# Designing a minibinder for a hemerythrin-like protein

The target is a hemerythrin-like domain-containing protein from Pasteurellaceae.

Target sequence: MQILEPQQFASWNDPIEMLYTCHSKVKRFCHQLSILPGYLEKNGVNQAVLNDVKIILQYFNCAAPLHHDDEEKDFFPALMLKAPEIQSQVEELERQHIDLHENWRLLSEQLEDLIAQESISVDPALIQRFVLGYDKHILIEEPLFELGKQHLTETELKAIGQVMSNRRHP

Starting minibinder: MSFDIAELIEDFAEYLGISPEQLYFAVKEAIDERGIDSDDDNAVIEVLLEVVDELEEDEEENQ

The predicted pose of the binder on its target:
């Protein structure tokens, strides 16, 4: 195991930075997904790739939905109270969350088949659709994070951050 | 394909709602208990996944 060190982490006292941090994580995992079909073609299925697939499954099954809830239940509603002109953008982003969930359902079924040894490959078109969907989603969404910095006070942001933190911890 | 263990600990600690130090020590304790070579990245990743699953089950209380 590499040397593990405590690192400086964003905190829920700064929920907009936490939202940006989640996008950085999504991009890292999406990059690994983009590599996967070529890796399988060249190297076949091995324990290293199966462990990587399990990590990817854990992240998108569990962590990514919490991020979407943070946005839909906390951040977007608070921002729309201050800047109601964004309503159509929020509605589109929420539709994109539905599409991302459905695309993940399809992709995750193939990833589970790899783990169960019921397949040796994954459809590159499914991966591309999922990855491109997140790329487009993030590009539309991050300008709204900047708008949140302009419209939400520190007190409002801390309250939102507490709700987001409590969603993860009972 | 390549994941950084330290980054994974940060990612899953956030998801679990605990500090990265708490997750790190839980993983280290599991590695020590099982006598796992901490230089075996695949074995460490397997331990990490198991610890995350165990902590999820505890937090949910099956609710």
């Amino acid at each position: 195991m590499q040397i593990l060190e405590p690192q400086q982490f964003a905190s829920w006292n700064d929920p907009i930075e936490m939202l940006y941090t989640c996008h950085s994580k999504v991009k890292r995992f999406c990059h690994q997904l983009s590599i996967l079909p070529g890796y399988l073609e060249k190297n076949g299925v091995n324990q290293a790739v199966l462990n990587d697939v399990k990590i990817i499954l854990q992240y998108f099954n569990c962590a990514a939905p919490l991020h979407h809830d943070d946005e839909e239940k906390d951040f977007f509603p608070a921002l729309m109270l201050k800047a109601p002109e964004i309503q159509s953008q929020v509605e589109e982003l929420e539709r994109q969350h539905i599409d991302l969930h459905e695309n993940w359902r399809l992709l995750s079924e193939q990833l589970e088949d790899l783990i169960a040894q019921e397949s040796i490959s994954v459809d590159p078109a499914l991966i591309q659709r999922f990855v491109l969907g997140y790329d487009k989603h993030i590009l539309i969404e991050e300008p709204l994070f900047e708008l949140g910095k302009q419209h939400l006070t520190e007190t409002e942001l801390k309250a939102i951050g507490q709700v987001m933190s409590n969603r993860r911890h009972p | 394909m390549s994941f950084d263990i330290a980054e994974l600990i940060e990612d899953f600690a956030e998801y679990l709602g605990i500090s990265p130090e708490q997750l790190y020590f839980a993983v280290k304790e599991a590695i020590d208990e099982r006598g796992i070579d901490s230089d075996d990245d695949n074995a460490v990743i397997e331990v990490l996944l198991e610890v995350v699953d165990e902590l999820e089950e505890d937090e949910e209380e099956n609710q």

All structures and changes in binding described here are predictions, not measurements.

## The N-terminal segment and the loops

Problem: What does Phe3Leu/Ile9Thr do to the starting design, the first incumbent?

Solution: It is expected to hurt. Binder Phe3 nestles among target Phe29, Gln32, Asp52, Ile55 and Ile56, while Ile9 only grazes target Leu4. The variant cannot be placed reliably on the target. Leucine may fill the aromatic ring's space poorly, but either substitution could be responsible.

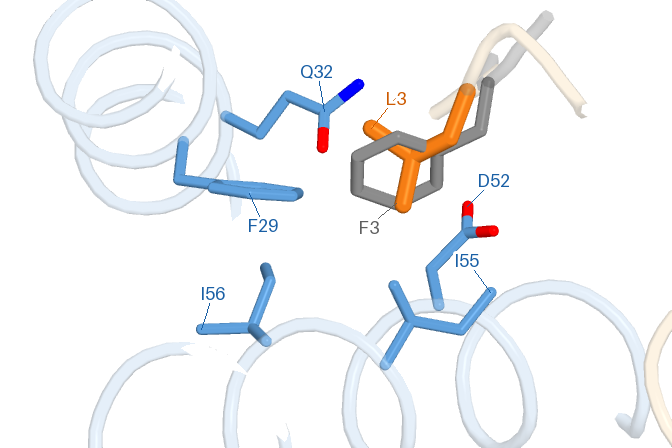
Phe3Leu near target Phe29, Gln32, Asp52, Ile55 and Ile56, with the old side chain gray, the new one orange and target residues blue. Here and below, any dashes link polar atoms that lie close in one sampled model; only those that persist from model to model count as bonds in the text.

Problem: How does Glu14Arg fare?

Solution: This variant is expected to be a weaker binder. In the binder's first helix, Glu14 rests against target Trp12 and Met18 and forms a salt bridge with Lys25. With arginine, the binding geometry is uncertain, plausibly because repulsion replaces that attraction.

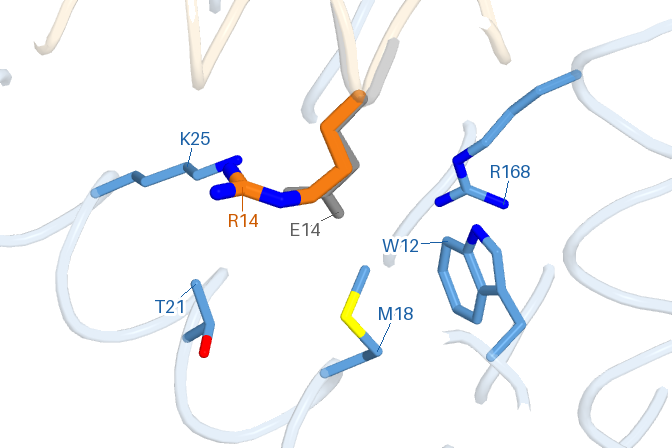
Glu14Arg, overlaid on the earlier design's pose, near target Trp12, Met18, Lys25 and Arg168.

Problem: What follows from Asp39Ala/Val44Ile?

Solution: Predicted binding is about the same, so the incumbent stays. Binder Ala39 brushes target Met1, and Ile44 leans on it more fully than valine did, while binder Glu10 loses contact with target Phe9. These peripheral changes may be minor or may cancel.

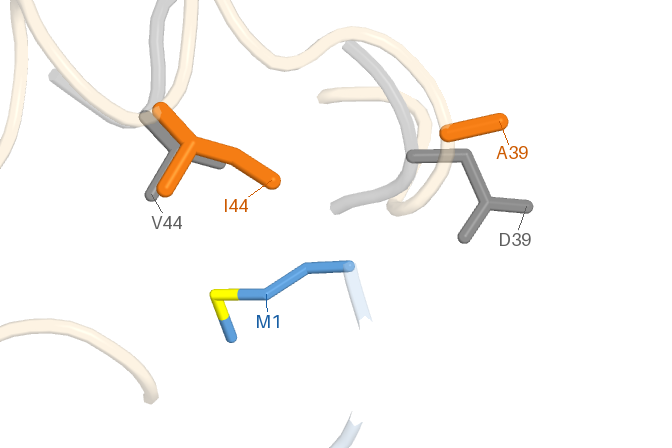
Asp39Ala/Val44Ile beside target Met1.

Problem: Does Ile5Val matter?

Solution: It is computed to be neutral and is not kept. Neither side chain, early in the binder's first helix, touches the target consistently. A new contact between binder Gln63 and target Pro170 brings no evident benefit.

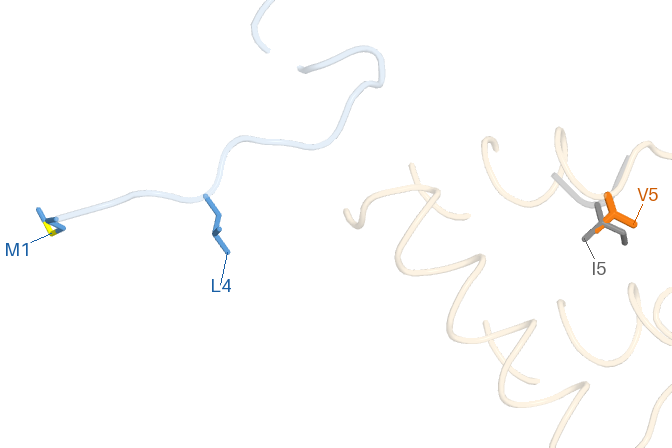
Ile5Val near target Met1 and Leu4.

## The helices and their connections

Problem: What is the effect of Val52Ile?

Solution: It is computed to be strongly favorable and becomes the incumbent. Both side chains, in the binder's third helix, lie against target Gln58. The new contacts arise elsewhere: binder Phe12 reaches target Phe29 and Tyr59, and binder Ile45 reaches target Asn51. The extra methylene may adjust the binder's internal packing so that its helices sit more snugly.

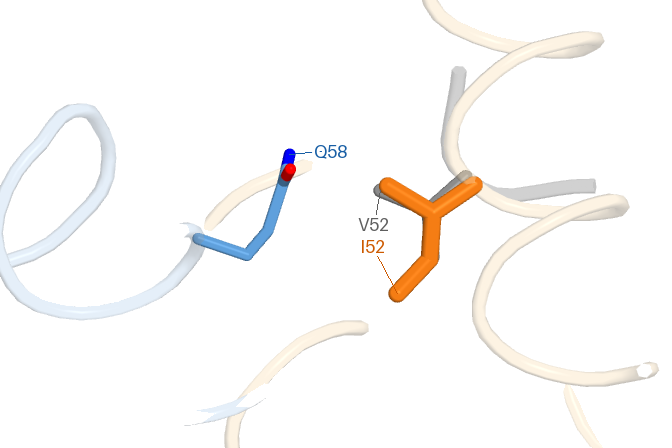
Val52Ile beside target Gln58.

Problem: How does Ser19Thr compare with this incumbent?

Solution: No real change in binding is expected, and serine stays. This binder loop position has no lasting target contact with either residue.

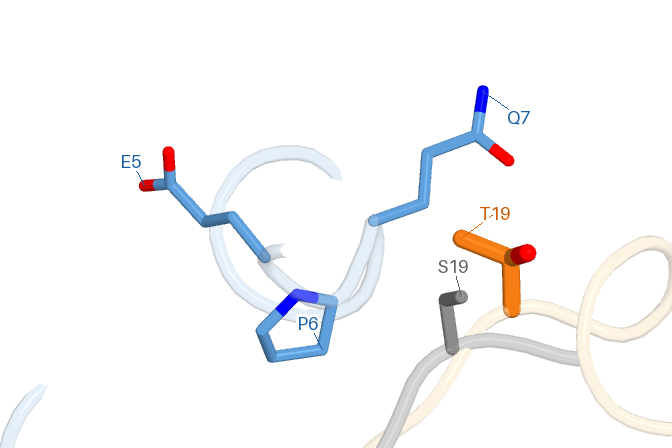
Ser19Thr near target Glu5, Pro6 and Gln7.

Problem: What happens with Glu46Arg?

Solution: The substitution is computed to be unfavorable. Binder Glu46, in the third helix, lies against target Asn51 and hydrogen-bonds to it, whereas arginine hardly reaches it. Binder Glu14 also comes near the like-charged target Asp70. These changes probably outweigh new contacts from binder Ala6 and Ile31 to target Leu4 and Met1.

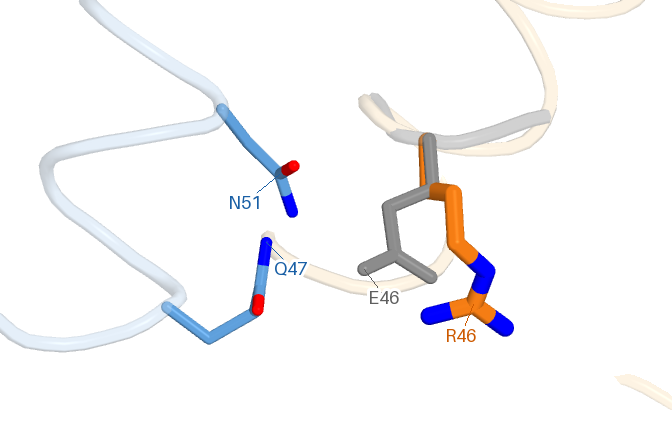
Glu46Arg near target Gln47 and Asn51.

Problem: What about Ile9Glu/Glu10Lys?

Solution: A much weaker binder is expected. Binder position 9 loses its faint contact with target Leu4, position 10 still only skims target Lys25, and binder Glu7 stops packing against target Arg28. Such small shifts do not explain so large a loss. Lysine may be unwelcome near positive target residues, or removing isoleucine may unsettle the binder's fold, but the two effects cannot be separated.

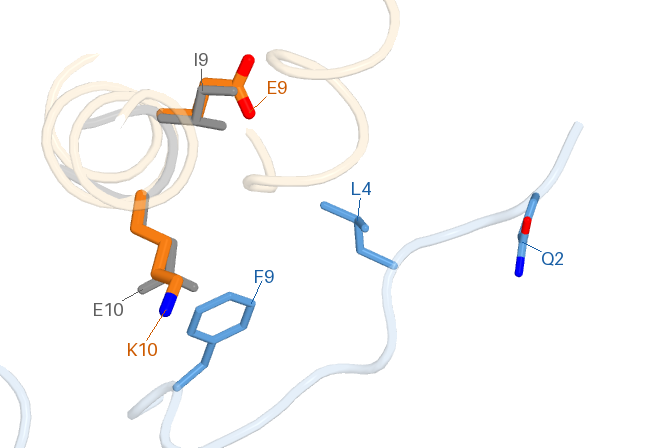
Ile9Glu/Glu10Lys near target Gln2, Leu4 and Phe9.

## The chain ends and the helix ends

Problem: How does Ser2Gly/Glu56Gln perform?

Solution: The pair is computed to be neutral, leaving the incumbent in place. Binder position 2 hydrogen-bonds to target Gln32 through its backbone, which glycine retains. In the third helix, binder Gln56 preserves glutamate's hydrogen bond to target Gln58, suggesting that the charge is dispensable.

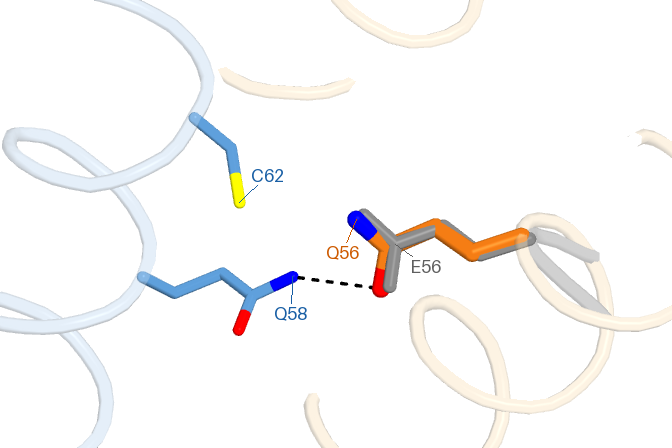
Glu56Gln near target Gln58 and Cys62.

Problem: What does Gln63Asn change?

Solution: It is expected neither to help nor to hurt, and is set aside. At the binder's C-terminus, neither amide holds a persistent contact with this target.

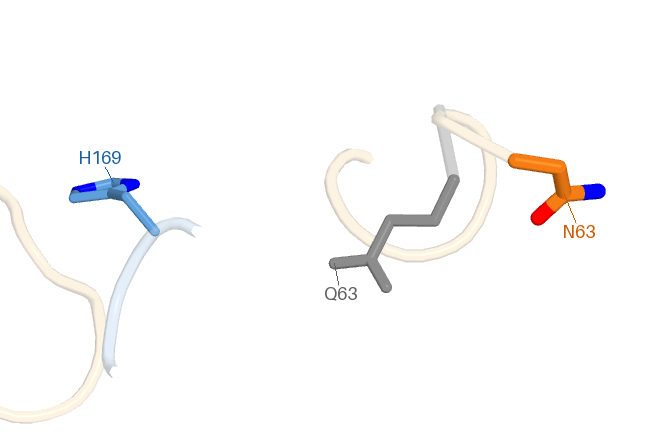
Gln63Asn near target His169.

Problem: What does Ser2Gly do alone?

Solution: Predicted binding stays level, so serine remains. The backbone hydrogen bond to target Gln32 survives, and binder Met1 gains a contact with target Ile35 to no apparent advantage.

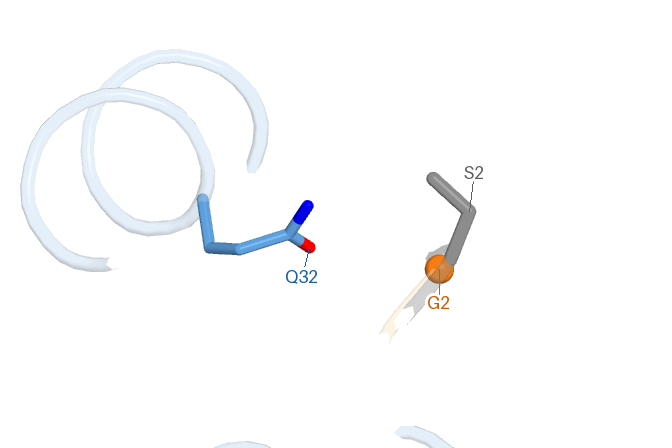
Ser2Gly beside target Gln32.

Problem: What is the effect of Tyr15Pro?

Solution: It is expected to help, and the variant becomes the incumbent. At the end of the binder's first helix, tyrosine covers target Cys62, Ala63 and Leu66, while proline touches only Ala63. Binder Phe12 also loses target Phe29, but binder Asp11 gains a backbone hydrogen bond to target Lys25. Proline has no amide hydrogen and restricts the backbone, so it may reshape the helix end in a way that outweighs the lost packing.

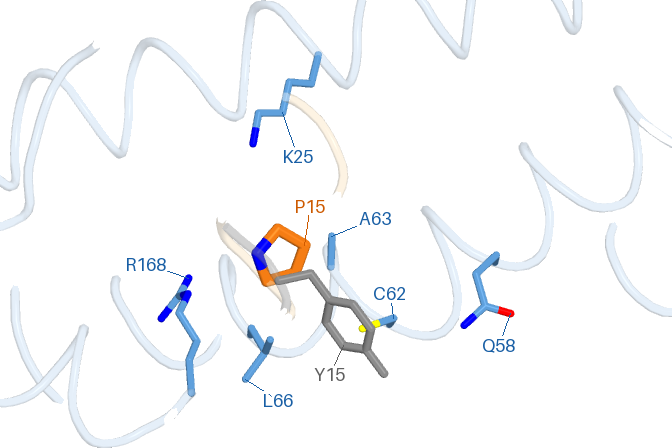
Tyr15Pro near target Lys25, Cys62, Ala63 and Leu66.

Problem: How does Ser2Gly fare alongside Pro15?

Solution: It is computed to make little difference and is not adopted. The glycine backbone hydrogen-bonds to target Asp52 as well as Gln32, and binder Glu21 meets target Pro6. Added contacts evidently need not improve a design.

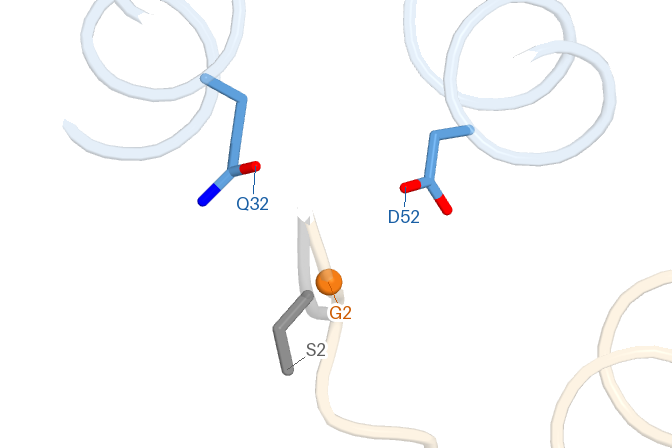
Ser2Gly near target Gln32 and Asp52.

## The second loop region and the central contacts

Problem: What does Ser19Thr do in this background?

Solution: Binding is expected to be much the same, and the incumbent stands. Binder position 19 still sits away from the target. Binder Ile45 loses contact with target Asn51 at no apparent cost.

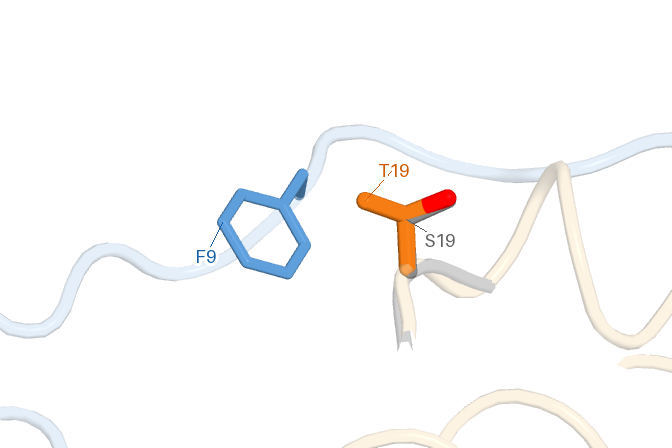
Ser19Thr near target Phe9.

Problem: What results from Ile45Lys/Glu56Gln?

Solution: This variant is expected to be a stronger binder and takes over as incumbent. Binder Ile45 lies against target Asn51 and Ile55. Lysine gives up Asn51 but keeps Ile55, presumably through its hydrocarbon stem, and forms a salt bridge with target Asp52. Binder Gln56 keeps the hydrogen bond to target Gln58, and binder Asp53 adds another as Ile52 loses touch with that residue. Binder Ile5 also meets target Met1.

Since Glu56Gln appeared in a neutral variant earlier, the salt bridge is the likelier cause, although Ile45Lys is never tested alone.

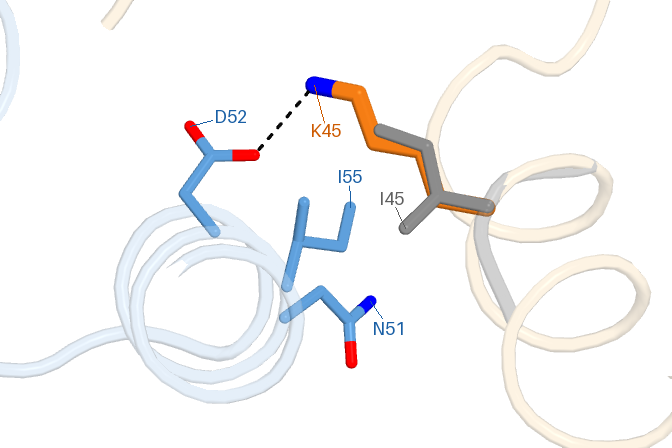
Ile45Lys near target Asn51, Asp52 and Ile55.

Problem: Does Ser2Gly matter with Lys45 and Gln56 present?

Solution: It is computed to be neutral and is not carried forward. Glycine loses serine's side-chain hydrogen bond to target Gln32 but keeps the backbone one. Binder Met1 gains a backbone hydrogen bond to target Asp52, which may compensate.

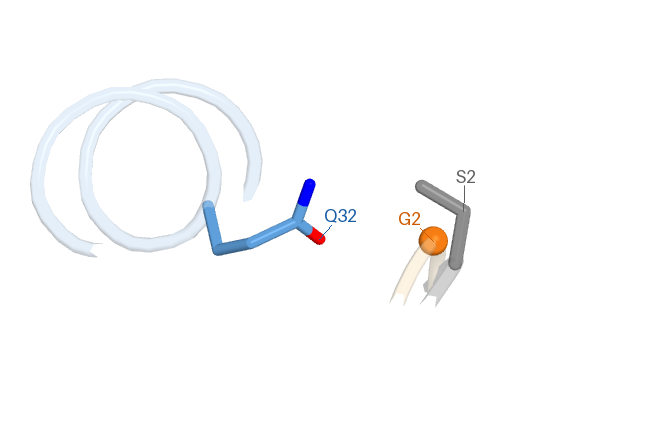
Ser2Gly beside target Gln32.

Problem: What comes of Ile18Val?

Solution: Predicted binding is essentially unchanged, so isoleucine stays. Neither residue in this binder loop makes regular contact with the target.

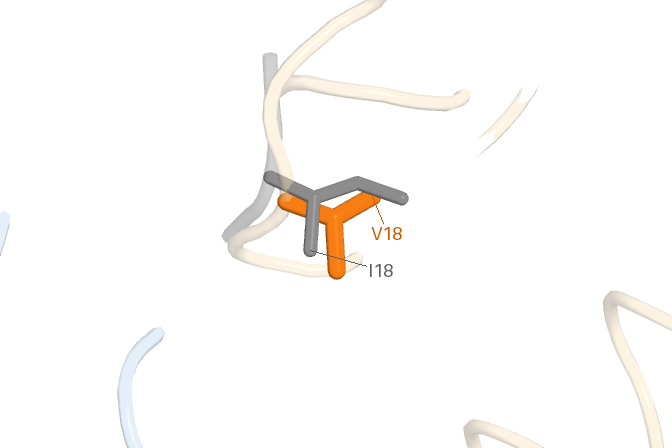
Ile18Val, with no target residue close enough to be drawn.

## The whole interface

The best design carries Tyr15Pro/Ile45Lys/Val52Ile/Glu56Gln. It is expected to be a much stronger binder than the start, and its interface is modelled with confidence.

Final sequence: MSFDIAELIEDFAEPLGISPEQLYFAVKEAIDERGIDSDDDNAVKEVLLEVIDELQEDEEENQ

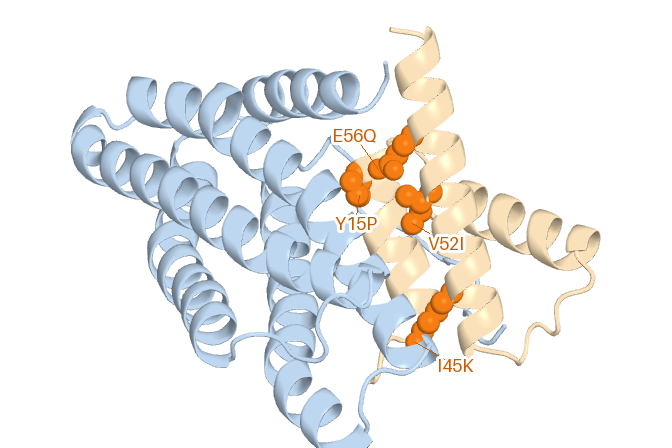
The final complex, with the target pale blue, the binder pale orange and side chains that differ from the start as orange spheres.

The predictions favor a hydrophobic center, with binder Phe3, Leu8, Phe12 and Leu49 gathered around target Ile55, and Phe3 and Leu8 also covering target Phe29. At binder position 52 they strongly prefer isoleucine to valine, and at 15 they prefer proline to tyrosine, probably for reasons of shape in both cases.

Around that center, the favored design matches charges. Acidic binder residues 7, 11 and 14 face target Arg28, Lys25 and Arg168, while binder Lys45 pairs with target Asp52. Binder Glu46 hydrogen-bonds to target Asn51, and binder Asp53 and Gln56 do so to target Gln58. Binder position 2 needs only its backbone to engage target Gln32, and the conservative substitutions tried at 5, 18, 19 and 63 make little predicted difference.

The predictions argue against arginine at binder position 14 or 46, against Phe3Leu/Ile9Thr, and especially against Ile9Glu/Glu10Lys.